Researcher: The target is a halobacterial output domain-containing protein, or possibly one domain of it: MYMASSELSTSDLLDQQLTVRRVDSVDPTATVRHVDQLEPAALEEFYELCEDGGSIPVTDAELEVGEVIVFTDYFVVDGV

The starting antibody Fv is: VH: EVQLVESGGGLVKPGGSLKLSCAASGFTFDDYFMSWVRQTPEKRLEWVAMISIEGSRSYYPDSVKGRFTISRDNAKNTLYLQMSSLRSEDTAMYYCARFEMYPSLAYWGQGTLVTVSS VL: DIQMTQSPASQSASLGESVTITCLASQTRRTRIAWYQQKPGKSPQLLIYAASKLEDGVPSRFSGSGSGTKFSFKISSLQAEDFVSYYCQQHRILSQTFGGGTKLEIK

Folding the sequences together gives this model.
Amino acid sequence: MYMASSELSTSDLLDQQLTVRRVDSVDPTATVRHVDQLEPAALEEFYELCEDGGSIPVTDAELEVGEVIVFTDYFVVDGV
Amino acid sequence: EVQLVESGGGLVKPGGSLKLSCAASGFTFDDYFMSWVRQTPEKRLEWVAMISIEGSRSYYPDSVKGRFTISRDNAKNTLYLQMSSLRSEDTAMYYCARFEMYPSLAYWGQGTLVTVSS
Amino acid sequence: DIQMTQSPASQSASLGESVTITCLASQTRRTRIAWYQQKPGKSPQLLIYAASKLEDGVPSRFSGSGSGTKFSFKISSLQAEDFVSYYCQQHRILSQTFGGGTKLEIK
């Protein structure tokens, strides 16, 4: 096994960015958290993602791809 | 029009307690985190508390942690600051402010004065 | 805690001149800077958010710039009403620290 399977997992995540998008409905299998439930680091990430063009590296993130944050609307965390 | 109106300030002796209120109107109150900021006689601005939308989380600097409690009543569109164990350095004008999604404080009240003196 | 060092504490200038005020943040990650004006007897008024974005209704002679630890606020072509106080603020959730302020005085 290359160190690459561990490095690849880590390296692939280092290249990925998180974003958010507003949605009207929630996938019933999604993890859902209200914005009040976010720890300070995750909350700062969420506000950063909500800025125009906001993204953060997945490896820096407390938020997870596929989860939904309930705020003024539903916001889905995407990997891109 | 967004309005924030503070009340409850006054003269209090060291070690005393005081509860401030901030009446909000002109916006959906429970869409916003809310903050208290004070301005000392030396004109320094100091953040003193922030509260999450449902009130489940509160945040404080070390200078007031354990002595001040921020709370909100979303049914009454009102923000509160309970201050206890007051010290002379807590003398300030206390403002409530709306915390914006682009982090900043775009809307402030006119303030309520707290004087802590023997 | 994050520290914000604002300089100068006071500055004299003439009408029509330009001035620059600086703030230094003690940390670089996710620092978001706002700039406020405060007229005597009034609460602070937001001018700049996200380091460089002008709040609606704010004249274009006001500008902000910077990244990392150093942030600048500039007023071009000073008007009489600009000779008041200015504050920077970083606005992280756990640390919403203000700079010490700058009083701008007319020569």

What is the site like?

Modeller: It is largely helical, mixing acidic residues such as D36, E44 and E51 with nonpolar and aromatic ones such as L43, Y47 and F71. All structures and binding changes here are computed predictions, not observations. HC and LC mark the antibody's heavy and light chains, each numbered sequentially; residues without a chain label are the target's.

Researcher: What happens with HC F33K and LC R30H?

Modeller: The starting design has no reliable pose, so its residues' contacts are unknown. This mutant gives a predicted loss. It cannot be placed reliably either, which leaves the cause open.

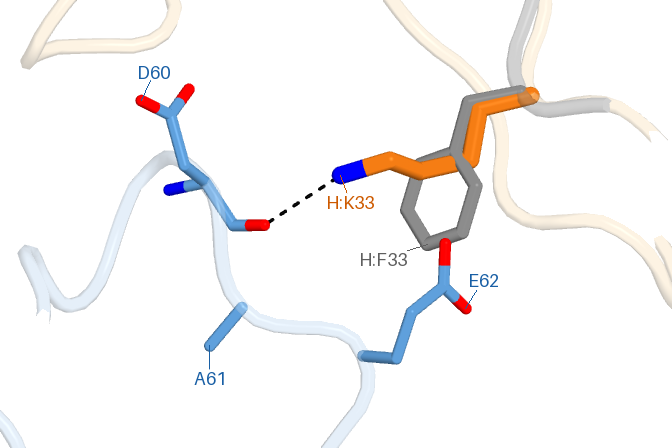
HC F33K near target D60, A61 and E62 (blue), with the old side chain (gray) overlaid on the pose of the new (orange). Dashes in these pictures mark polar contacts in a single prediction; only those that persist from model to model count as bonds in the text.

Researcher: And HC I53T with LC R30V?

Modeller: Predicted affinity is about the same, so the start remains the working design. HC T53 hydrogen-bonds to D36 through both backbone and side chain, while LC V30 finds no lasting partner. New hydrogen bonds need not bring a net benefit.

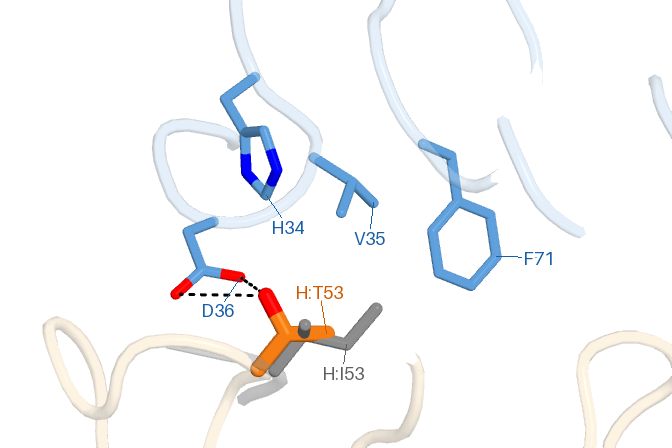
HC I53T beside target H34, V35, D36 and F71.

Researcher: What about HC E100L, HC P103Y and LC R32N?

Modeller: Predicted affinity is lower. The pose is uncertain, and no single mutation can be blamed.

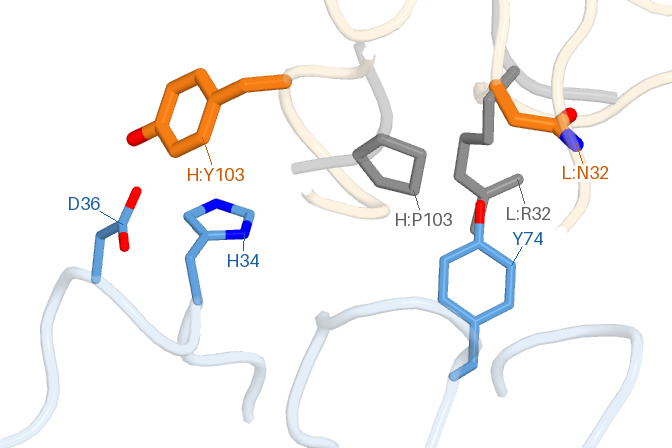
LC R32N and HC P103Y, overlaid near target H34, D36 and Y74.

Researcher: HC I53K, HC Y59V and HC F99Q?

Modeller: That is a predicted loss. Three hydrophobic or aromatic side chains become polar or smaller, but there are no trustworthy contacts to show whether that matters.

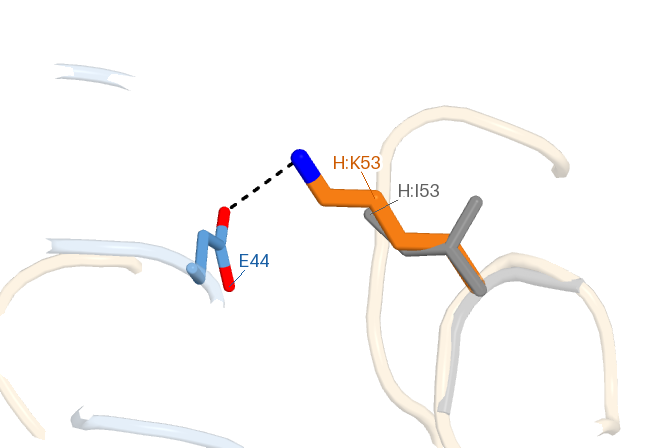
HC I53K, overlaid near target E44.

Researcher: How do HC F99H, HC P103G and LC L94P fare?

Modeller: They lower predicted affinity. Removing one proline and adding another could reshape both CDR3 loops, though the pose remains unresolved.

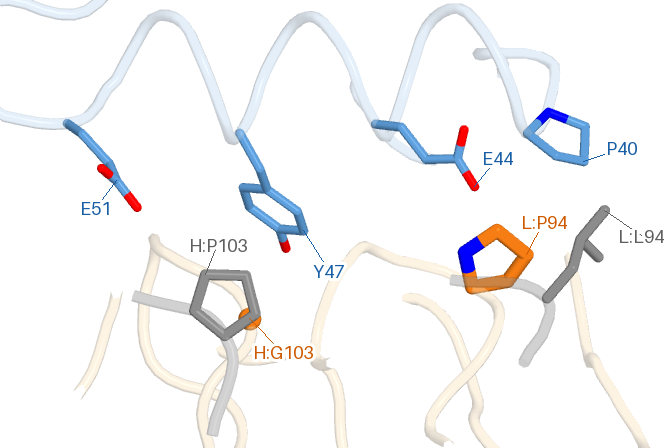
LC L94P and HC P103G with target P40, E44, Y47 and E51.

Researcher: And HC Y59S with LC I93P?

Modeller: The pair brings a predicted loss, with no dependable structure to explain it.

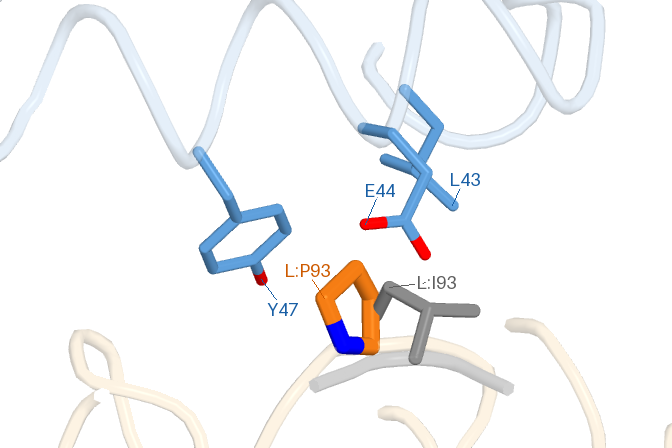
LC I93P, overlaid near target L43, E44 and Y47.

Researcher: What does HC S56E do alone?

Modeller: Predicted affinity falls. Extra negative charge may suit this acidic target poorly, but the placement is too doubtful to identify a particular repulsion.

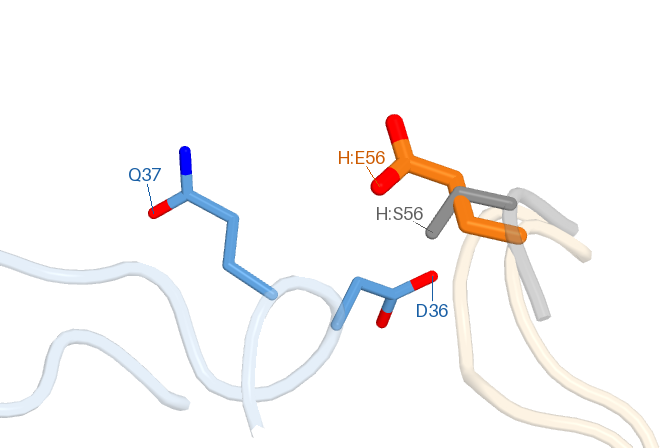
HC S56E beside target D36 and Q37.

Researcher: What about HC I53L, HC E100D and HC M101F?

Modeller: They give a predicted gain and become the working design. There is now a credible pose: HC L53 rests against H34, V35 and F71, and its backbone hydrogen-bonds to D36. HC F101 also meets F71, while HC D100 only grazes Y47. Covering the nonpolar patch around F71 from two loops plausibly helps, though the three mutations share the credit.

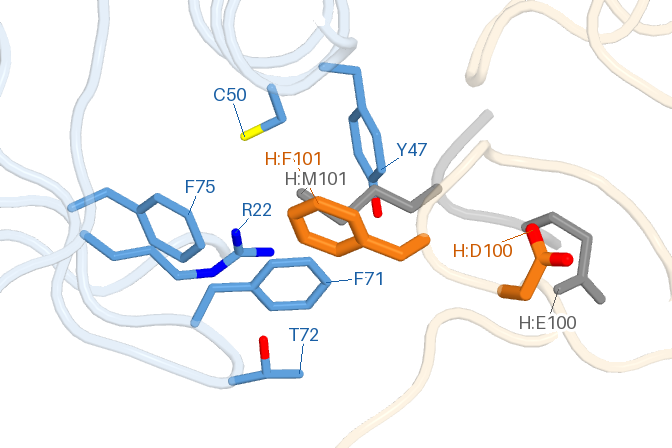
HC M101F and HC E100D with target residues including Y47, C50, F71 and T72.

Researcher: And HC E54L with HC Y102K?

Modeller: HC E54 lies against D36 and makes a backbone hydrogen bond to it; HC Y102 has no consistent partner. Predicted affinity is higher, so both mutations carry forward. HC L54 keeps those contacts and adds H34, while HC K102 brushes E51. Elsewhere, the HC S56 backbone bonds to D36, HC F99 meets Y47, and HC F101 reaches F46. Removing a carboxylate beside D36 probably eases repulsion, although the lysine may contribute too.

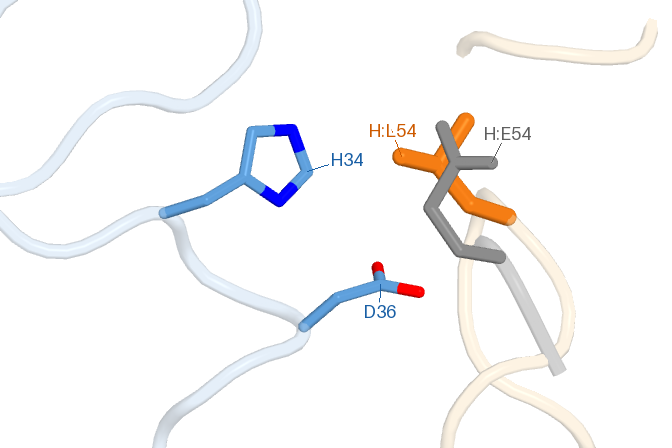
HC E54L beside target H34 and D36.

Researcher: What does LC T31I do?

Modeller: LC T31 hydrogen-bonds to E51. Predicted affinity is essentially unchanged, and the working design keeps threonine. Isoleucine makes no persistent contact, suggesting that this bond contributes little at this stage.

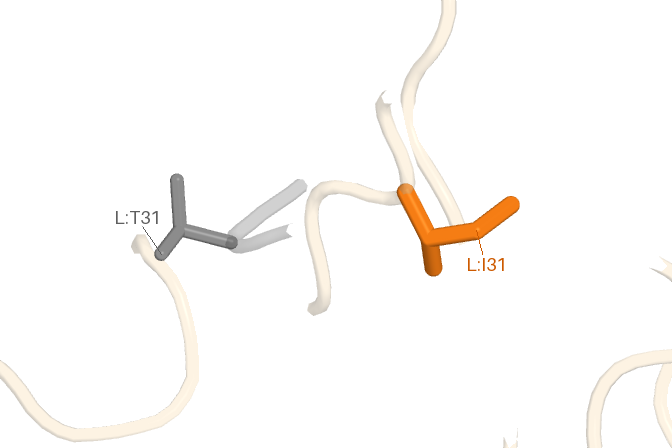
LC T31I, overlaid, with no target residue close enough to draw.

Researcher: And HC G55W?

Modeller: HC G55 sits just within reach of D36. The mutant shows a large predicted loss and no longer has a reliable pose. This part of CDR-H2 probably lacks room for tryptophan, or needs glycine's backbone flexibility.

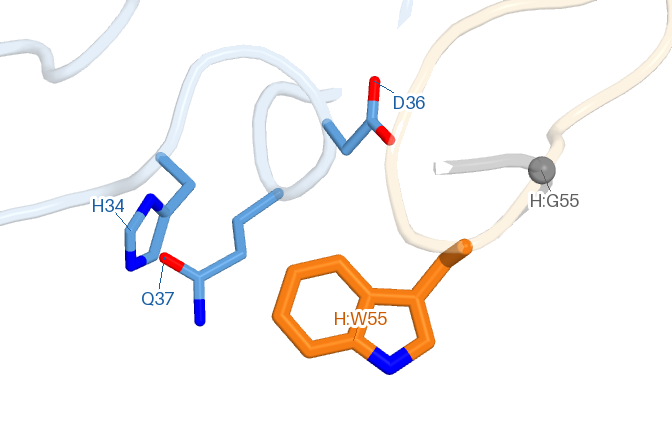
HC G55W near target H34, D36 and Q37.

Researcher: How about LC L94T?

Modeller: LC L94 leans on P40. The predicted gain is large, and the mutation joins the working design. LC T94 keeps P40 and adds E44, hydrogen-bonding to it through backbone and side chain. HC K102 gains a salt bridge to D52 and LC H91 a hydrogen bond to Y47, while LC R32 loses its salt bridge to E48 and LC I93 its packing against E44. Threonine likely fits because it offers a hydroxyl to the carboxylate while retaining some nonpolar surface.

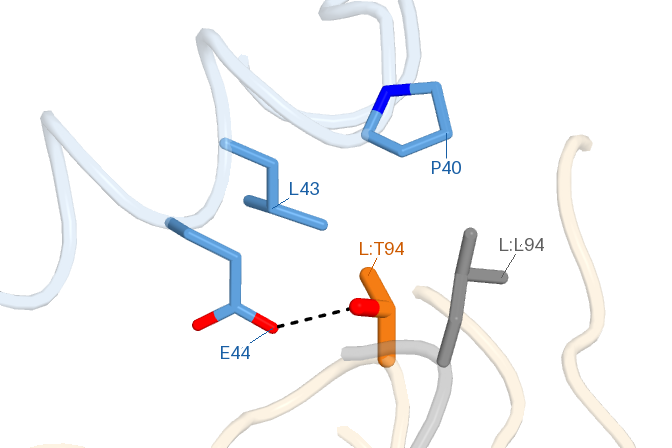
LC L94T beside target P40, L43 and E44.

Researcher: What happens with HC L54T and HC F99W?

Modeller: HC L54 contacts H34 and D36, and HC F99 contacts Y47. Predicted affinity is much lower. HC T54 adds a hydrogen bond to D36 but gives up H34; HC W99 stays against Y47. Despite some new packing elsewhere, HC G55 and HC S56 lose their backbone bonds to D36, and HC F33 leaves V35. A disturbed grip on D36 may be responsible, but neither mutation is isolated.

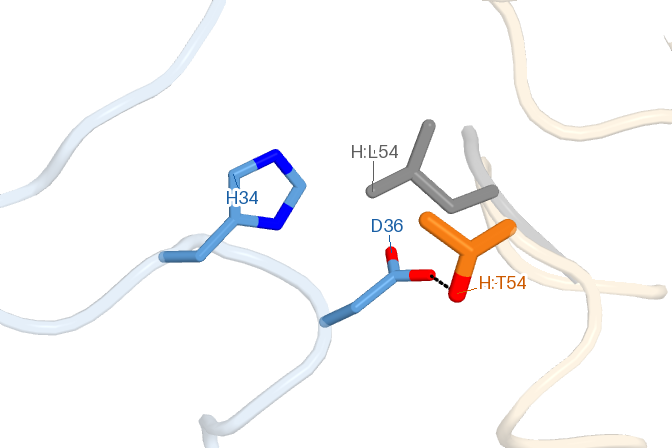
HC L54T beside target H34 and D36.

Researcher: And HC L54D alone?

Modeller: It replaces the same leucine against H34 and D36. A large predicted loss follows, and the pose becomes uncertain. Aspartate probably sacrifices packing and repels D36. The earlier glutamate does allow a pose, perhaps because its longer side chain can direct the charge away.

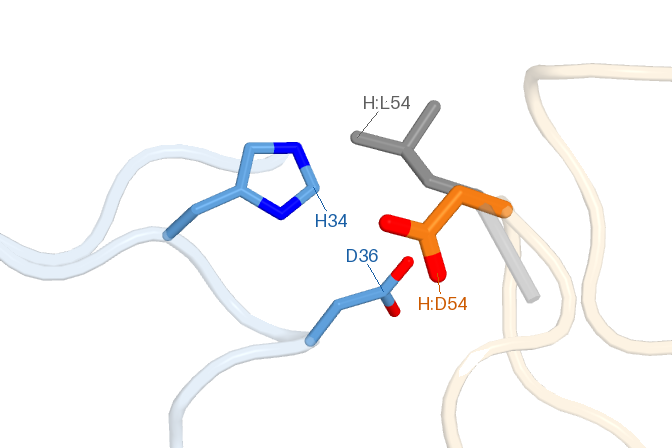
HC L54D near target H34 and D36.

Researcher: What about HC S56K, HC F99V and LC H91M?

Modeller: HC S56 hydrogen-bonds to D36 through backbone and hydroxyl, HC F99 lies against Y47, and LC H91 hydrogen-bonds to Y47. Predicted affinity drops sharply. HC K56 keeps the backbone bond and packing but lacks the hydroxyl, while HC V99 and LC M91 disengage. Among other shifts, LC R29 gains a salt bridge to E48 and HC K102 loses its bridge to D52. Loosening the hold on both D36 and Y47 is a plausible cause.

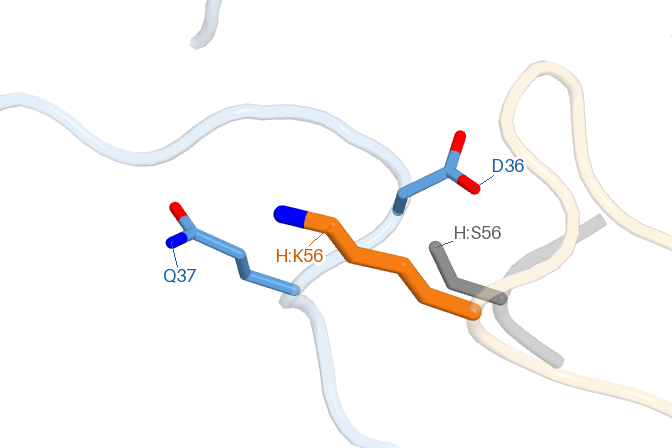
HC S56K beside target D36 and Q37.

Researcher: And HC R57S, HC P103K and LC R92K?

Modeller: HC R57 hydrogen-bonds to the backbone of D36, Q37 and L38, lies along L38 and E39, and forms a salt bridge with E39. HC P103 has no regular partner, and LC R92 touches E44. The result is a predicted gain, and all three are kept. HC S57 retains only the bond to D36, HC K103 makes no stable contact, and LC K92 still touches E44. Meanwhile HC Y59 reaches P40, the HC F101 backbone bonds to Y47, and LC R30 settles against E51. The mutated residues' own contacts do not explain the gain; their neighbours may simply fit better.

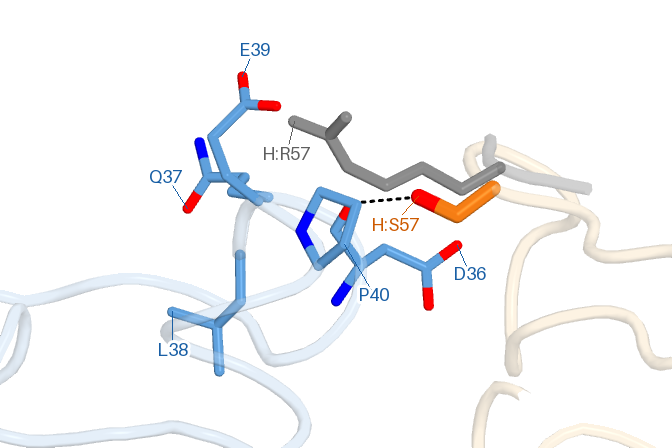
HC R57S with target D36, Q37, L38, E39 and P40.

Researcher: Which design is best overall?

Modeller: The working design that results: VH: EVQLVESGGGLVKPGGSLKLSCAASGFTFDDYFMSWVRQTPEKRLEWVAMISLLGSSSYYPDSVKGRFTISRDNAKNTLYLQMSSLRSEDTAMYYCARFDFKKSLAYWGQGTLVTVSS VL: DIQMTQSPASQSASLGESVTITCLASQTRRTRIAWYQQKPGKSPQLLIYAASKLEDGVPSRFSGSGSGTKFSFKISSLQAEDFVSYYCQQHKITSQTFGGGTKLEIK

It carries HC I53L, HC E54L, HC R57S, HC E100D, HC M101F, HC Y102K, HC P103K, LC R92K and LC L94T. Its predicted affinity is far higher than the start's, and its interface is modelled with confidence.

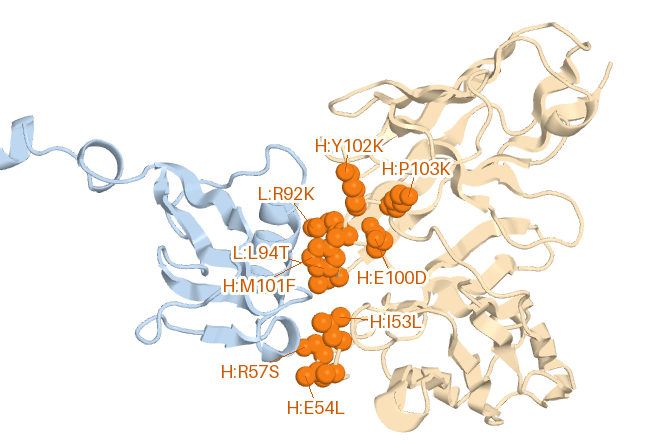
The final complex, with the target pale blue, the antibody pale orange and the changed side chains as orange spheres.

Researcher: So what does this target want from a binder?

Modeller: The predictions favor a CDR-H2 that surrounds D36 with backbone and hydroxyl hydrogen bonds, using small residues: HC S52, HC G55, HC S56 and HC S57. Beside them, nonpolar HC L53 and HC L54 cover H34, while aromatic HC F33, HC F99 and HC F101 span V35, L43, F46, Y47 and F71. On the light chain, they favor a small hydrogen-bond donor, LC T94, for E44. LC H91 bonds to Y47, and basic LC R30, LC R32 and LC K53 pair with E51 or D52.

They disfavor bulk at HC 55 and acidic side chains at HC 54 or HC 56. Every replacement of HC F99 also accompanies a predicted loss, though always alongside other mutations, so keeping phenylalanine there is the cautious choice.